# Mutational analysis of a minibinder against a TraR/DksA family regulator

Target, a TraR/DksA family transcriptional regulator from Shewanella: MNQQDTRARLSQIEQQLREDLAVELLEHQFNDEQLSCIQKMDLSNLIDYMSEIKHAGSCLFEKLMRLDAAYCQLELGLYGLCSDCESDIEPQRLSADPTEQRCHICAIRYKNEHRHELRLNH

Starting binder, 78 residues: MSSEEARELLREAFYYSQRAREALFRGDREEARENLREAIEAFDEIARYGADILFFPREAELFYRARREAYSKLAKLQ

Co-folded model of the target and the binder:
């Protein structure tokens, strides 16, 4: 998959995640003006803003973080490298999710290190 | 500094920046500070050599923005 195709996939994911966020915030009584402002935020600022709002779900937060990281990695020539160990991320993992940040081994390690309430969230 | 070394430092800086975001989302301010200091140390090492020398213009702009954001976040936590 070339860089342009990857960008197109990331753009489609961004659109879906921003729609999901809007639905979530509407359920928590955000009005149309607030939502319009939020949708105009660039992705990096949006992610940081989510730490300030109490209704943002951790799942959506993590997906937006991975998306932003993938965009940055493309711009910097780092796309496809595991964030934790520098090994190549397995092609099948990237094919399934172009925002994947970790190779298989590091993904398992990360999940185990965040053990304390992971069972409740899955 | 070689191009390879600069890319390794940049990867480290973004790794720690992402760890700080996770910590801030959880409300763990001390973990966030620790990770931001690590990110800034890597950003500053690149900056001392010169991002305009090491990177193409668009990459350098991303670098400067990311470094600026890390400093801003750390200042808010102190």
């Amino acid at each position: 998959m070339n860089q342009q195709d990857t960008r197109a996939r990331l753009s489609q994911i961004e659109q879906q995640l921003r729609e999901d966020l809007a639905v979530e915030l509407l359920e928590h009584q955000f009005n149309d003006e607030q939502l319009s402002c939020i949708q105009k935020m660039d992705l990096s600022n949006l992610i940081d803003y989510m730490s300030e709002i109490k209704h943002a779900g951790s799942c959506l937060f993590e997906k937006l973080m991975r998306l932003d990281a993938a965009y940055c990695q493309l711009e910097l020539g780092l796309y496809g490298l595991c964030s934790d160990c520098e090994s190549d991320i397995e092609p099948q993992r990237l094919s399934a999710d172009p925002t994947e940040q970790r190779c298989h081994i590091c993904a398992i390690r990360y999940k185990n290190e965040h053990r304390h309430e992971l069972r409740l969230n899955h | 500094m070689s191009s390879e070394e600069a890319r390794e430092l940049l990867r480290e800086a973004f790794y720690y920046s992402q760890r700080a975001r996770e910590a801030l989302f959880r409300g763990d301010r001390e973990e966030a500070r620790e990770n931001l200091r690590e990110a800034i140390e890597a950003f500053d090492e690149i900056a001392r050599y010169g991002a305009d020398i090491l990177f193409f213009p668009r990459e350098a702009e991303l670098f400067y923005r990311a470094r600026r954001e890390a400093y801003s976040k750390l200042a808010k936590l102190q």

The site on the target included a hydrophobic patch around C72, L76 and L78, a loop bearing S83 and E86, and a helical surface where I47 and M65 lay near the acidic D48 and D68. The binder faced it with helices 1 and 3.

All structures and effects described here are a structural model's predictions, plausible but unmeasured. Each variant was built from the best design so far, called the current lead, and compared with it.

## R7V and L62K

The pair R7V and L62K was predicted to be unfavorable for binding. On helix 1, valine could not replace the hydrogen bond from R7 to the backbone of target L76. On helix 3, L62 had rested against target C72 and L76, whereas lysine lay against target E75. Either loss could have mattered, and the starting design remained the lead.

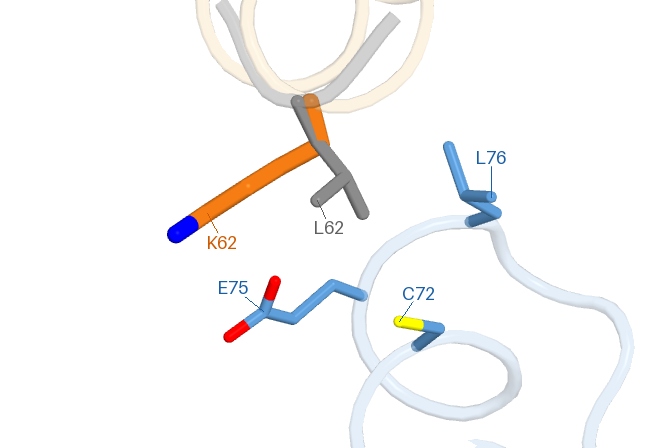
L62K beside target C72, E75 and L76, with the old side chain in gray, the new one in orange and target residues in blue. These views use one predicted model apiece and draw its polar contacts as dashes; some don't hold up in repeat predictions, and the text doesn't count them.

## Q18N and F25Y

Following Q18N and F25Y, both on helix 1, predicted binding was reduced. The shorter asparagine lost the hydrogen bond to the backbone of target M65. Tyrosine formed hydrogen bonds to the target backbone at A56 and S58 but no longer packed against target M50. The new bonds apparently did not compensate, and neither mutation was kept.

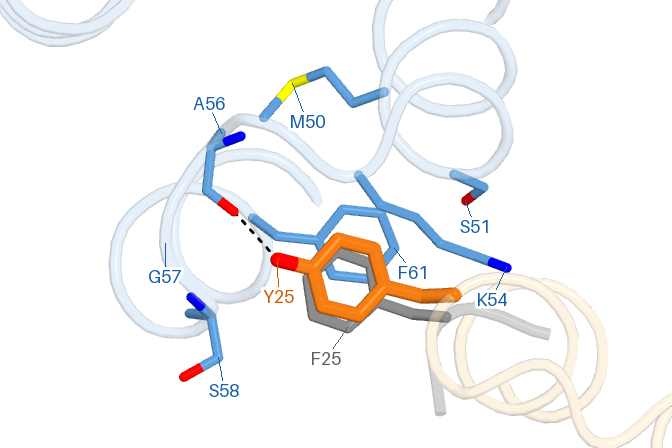
F25Y with target M50, S51, A56, S58 and F61.

## R11T and Y15G

The computed effect of R11T and Y15G on binding, judged against the current lead, was roughly neutral. Threonine still touched target E86 but lost the arginine's salt bridge to it, and glycine scarcely reached target S83. This suggested that these helix 1 contacts with the loop contributed little on balance. The lead was unchanged.

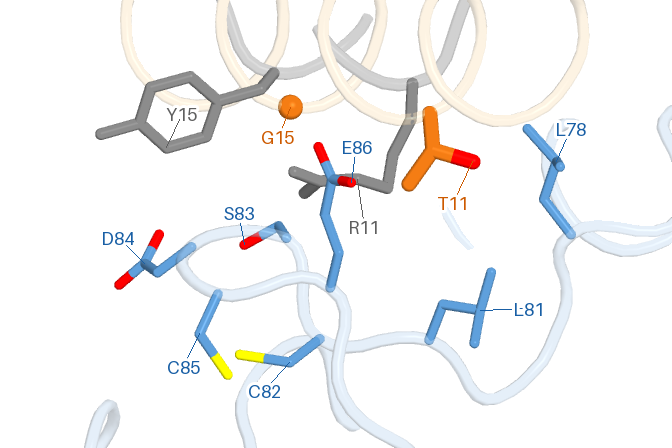
R11T and Y15G with target L78, S83 and E86.

## R7W and R11W

Together, R7W and R11W were unfavorable for modelled binding. Both tryptophans contacted target L78, and W11 spread along target S83 to E86. However, the salt bridge to target E86 disappeared, as did those from binder R21 and K73 to target D48. The added packing may not have repaid the lost charge pairing, and the variant was set aside.

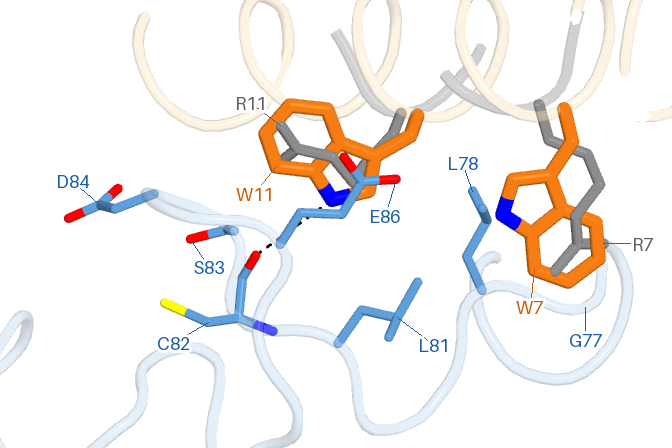
R7W and R11W with target L78, L81, C82, S83 and E86.

## R21L and E59L

Following R21L and E59L, predicted binding to the target was enhanced. On helix 1, L21 kept the packing against target I47 and M65 but gave up the salt bridges to target D48 and D68. On helix 3, L59 only grazed target E75 and L76. Removing a negative charge near target E75 may have helped, although neither mutation was tested alone. This variant became the current lead.

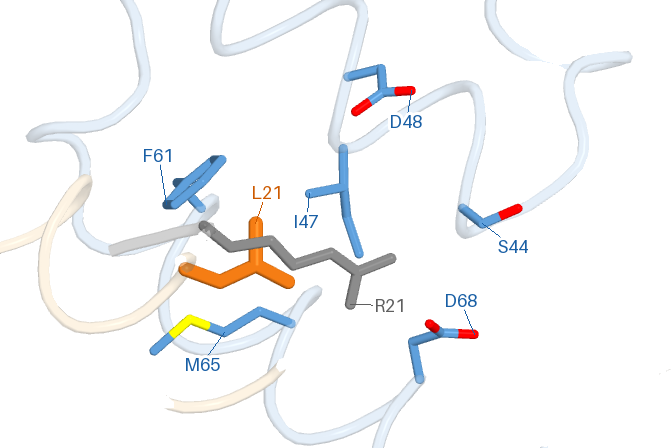
R21L with target I47, D48, M65 and D68.

## F14W and F25I

Judged against the current lead, the effect of F14W and F25I was a reduction in predicted binding. On helix 1, W14 retained the phenylalanine's partners and added target L78. I25 stayed against target F61 but lost target G57, S58, E62 and L118, perhaps because a short, branched side chain spans less surface than a ring. Both phenylalanines were retained.

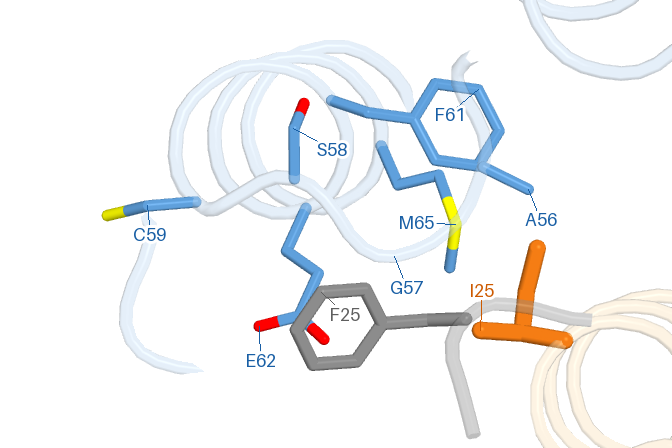
F25I with target A56, G57, S58, F61, E62 and M65.

## L10V and R11L

The combination of L10V and R11L was predicted to be highly unfavorable for binding. In the lead, binder L10 had contacted target L76, while R11 had met target L78 and paired with target E86. The variant could not be placed reliably on the target, so the loss of these helix 1 interactions was only a possible cause. It was not carried forward.

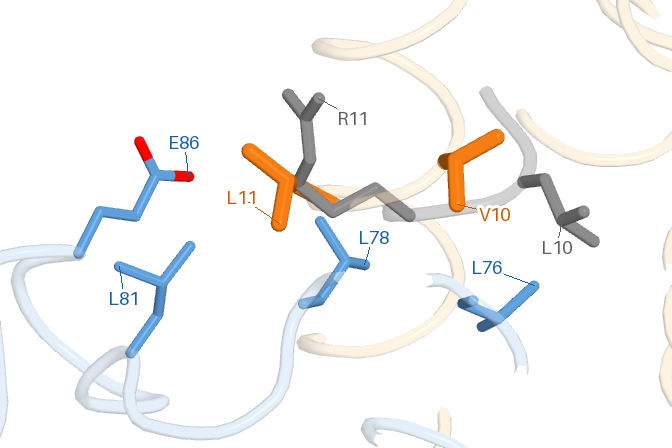
L10V and R11L with target L76, L78, L81 and E86.

## R26T and R65T

Following R26T and R65T, modelled binding was greatly reduced, and the lead stood. No dependable bound arrangement emerged. R26, on helix 1, had formed hydrogen bonds to target Y110 and H114 and lain against target E117 and L118, whereas R65, on helix 3, had only brushed target S44. Shortening R26 therefore seemed the likelier cause.

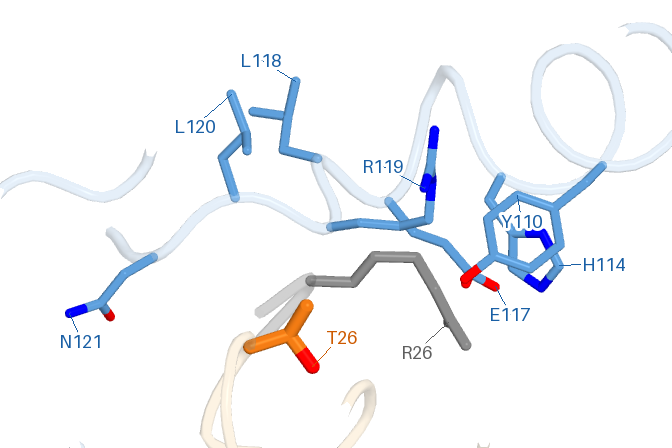
R26T with target Y110, H114, E117 and L118.

## L24D and L62Y

The effect of L24D and L62Y on predicted binding, relative to the current lead, was an improvement. Binder position 24 made only marginal contact with target S51 before and after. Y62 met target C72 and L76, as leucine had. Its broader ring may have covered that patch better, but the contacts did not clearly explain the gain. Both mutations entered the lead.

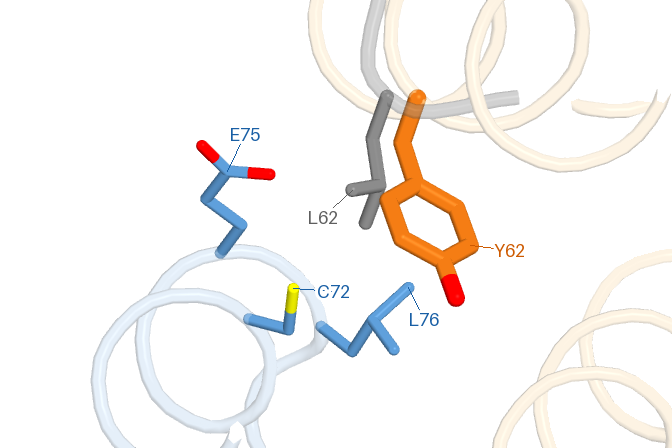
L62Y with target C72, E75 and L76.

## Q18R and F25R

Q18R with F25R was strongly unfavorable for computed binding and left the binder's position uncertain. Q18 had sat against target A69, and F25 among target F61, E62, M65 and L118. Long, charged side chains were probably ill suited to these largely nonpolar surroundings, where they would have to shed bound water. Neither was kept.

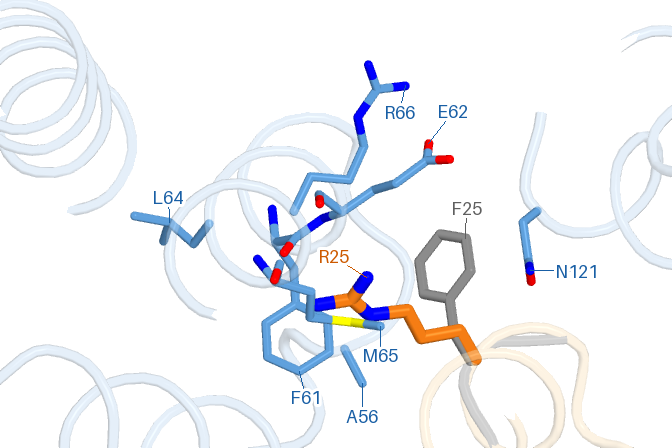
F25R, overlaid on the earlier design's pose, with target F61, E62 and M65.

## L21R and E69L

Following L21R and E69L, binding was predicted to be enhanced. The restored arginine again formed salt bridges with target D48 and D68, along with a hydrogen bond to the backbone of target S44. On helix 3, L69 packed against target S44 in place of the glutamate's hydrogen bond. Both changes plausibly suited this acidic region, and the variant became the current lead. The earlier gain with R21L and E59L thus did not establish a preference for leucine at position 21.

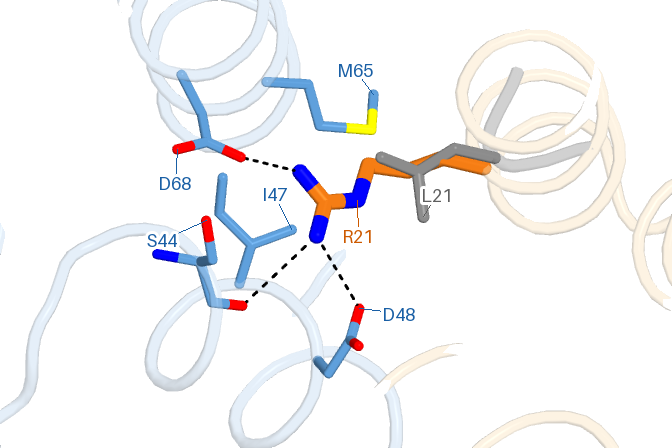
L21R with target S44, I47, D48, M65 and D68.

## R21F and R26Y

Compared with the current lead, R21F and R26Y brought a large reduction in predicted binding. F21 lay against target D48 and M65 but could form no salt bridges. Y26 lost the hydrogen bonds to target Y110 and H114 and made only glancing contact with target E62. Aromatic bulk seemed a poor substitute for this pair of arginines, and both stayed in the lead.

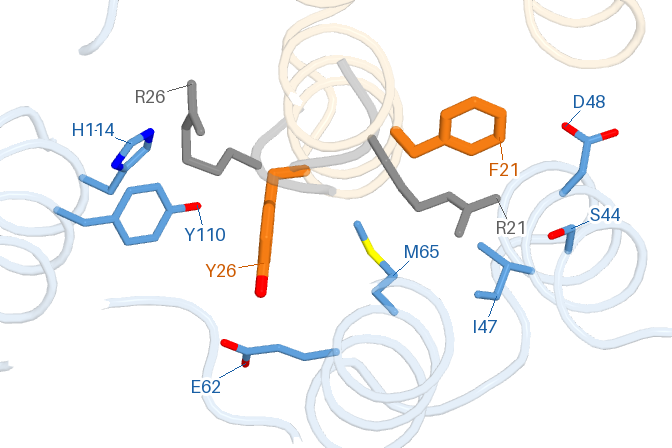
R21F and R26Y with target D48, E62, M65, Y110 and H114.

## Y62L and K73D

The pair Y62L and K73D was very unfavorable for modelled binding, gave no reliable complex and was discarded. On helix 3, Y62 had covered target C72 and L76, and K73 had formed a hydrogen bond to target S51. Earlier leads had accommodated L62, so repulsion between D73 and nearby target acids such as D48 may have added to any cost of losing the ring.

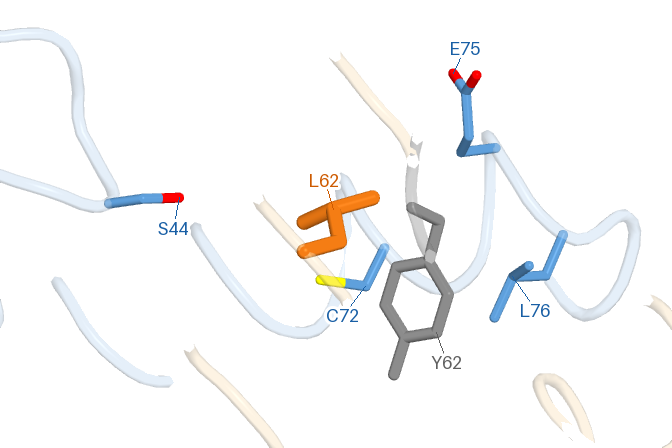
Y62L with target S44, C72, E75 and L76.

## F14L and Y15I

Following F14L and Y15I, predicted binding fell sharply, and the bound geometry was unresolved. F14 had nestled among target A69, C72, Q73, L76 and L78, while Y15 had touched target S83 and E86. Since an earlier variant had tolerated glycine at position 15, loss of the F14 ring was the more likely explanation. The lead was retained.

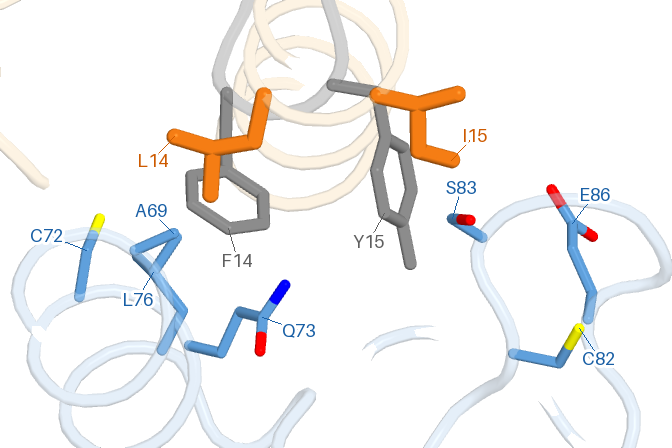
F14L and Y15I with target A69, C72, Q73, L76, S83 and E86.

## R26H and Y62N

The computed effect of R26H and Y62N on binding, judged against the current lead, was a large reduction. With no trustworthy complex to inspect, the reasons remained tentative. Histidine may have been too short to reach target Y110 and H114, and asparagine too small and polar for target C72 and L76. Neither was adopted.

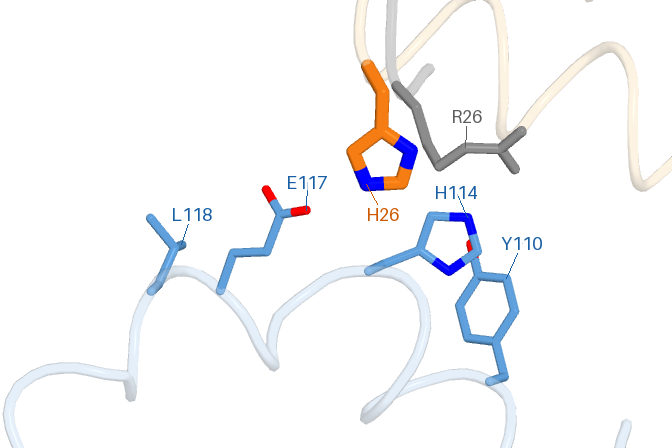
R26H with target Y110, H114, E117 and L118.

## A51P and Y62L

A51P with Y62L was predicted to be highly unfavorable for binding and yielded no well-defined placement. Binder A51, on helix 2, had made no consistent contact with the target, but proline lacks the backbone hydrogen bond donor that a helix uses and may have disturbed the fold. That effect could not be separated from the loss of the Y62 ring. The lead was unchanged.

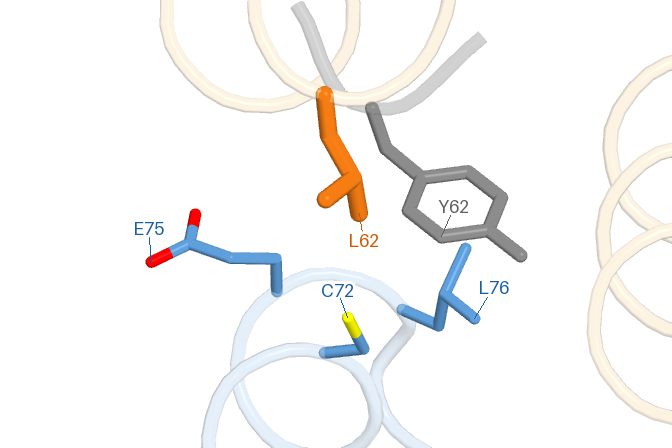
Y62L with target C72, E75 and L76.

## R21D and Y62V

Following R21D and Y62V, expected binding was greatly reduced, and the binder could not be positioned with confidence. Aspartate would put a negative charge near target D48 and D68, while valine would offer less surface to target C72 and L76. Either could have contributed, and neither was kept.

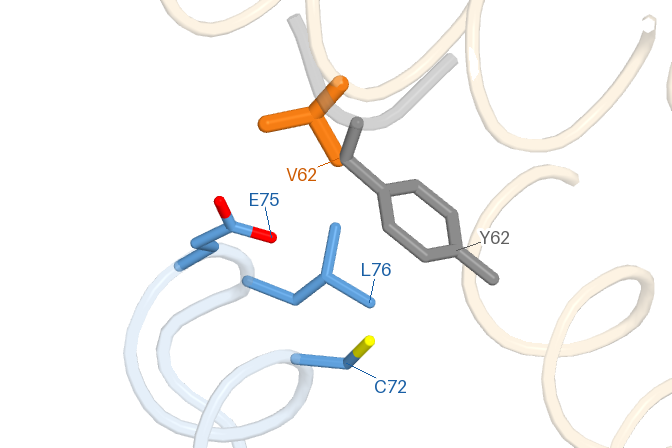
Y62V, overlaid on the earlier design's pose, with target C72, E75 and L76.

## The final design

The best design overall was the lead obtained with L21R and E69L: MSSEEARELLREAFYYSQRAREADFRGDREEARENLREAIEAFDEIARYGADILFFPRLAEYFYRARRLAYSKLAKLQ

It differed from the start by L24D, E59L, L62Y and E69L, with position 21 back to arginine. Its predicted binding ranked far above that of the starting design, and its interface was modelled with confidence.

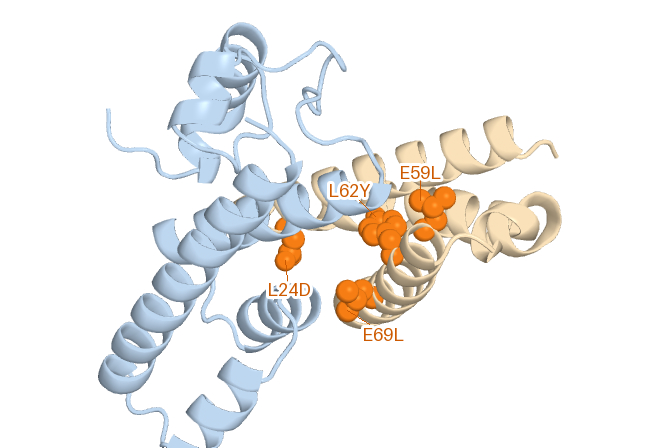
The final complex, with the target in pale blue, the binder in pale orange and side chains that differ from the start as orange spheres.

## What the predictions favored

On binder helix 1, the predictions favored phenylalanine at position 14, against the target patch around C72 and L76, and at position 25, near target M65 and L118. They favored arginine at position 26, reaching target Y110 and H114, and at position 21, facing target D48 and D68, although leucine was also accommodated there. Binder L10 and Q18 supplied further packing. Positions 11 and 15 tolerated threonine and glycine together, but variants containing W11, L11 or I15 fared worse.

On binder helix 3, the preferred combination was leucine at 59 and tyrosine at 62 against target L76, leucine at 69 against target S44, and lysine at 73 near target S51, which also formed a hydrogen bond with binder D24. Because mutations came in pairs, these individual preferences remained inferences.

The predictions argued against acidic residues at binder positions 21 and 73, against arginines at 18 and 25 together, and against proline at 51 in helix 2. They also favored keeping the reach of R26 and the rings of F14, F25 and Y62, since every variant that replaced one of these binder residues ranked below its lead.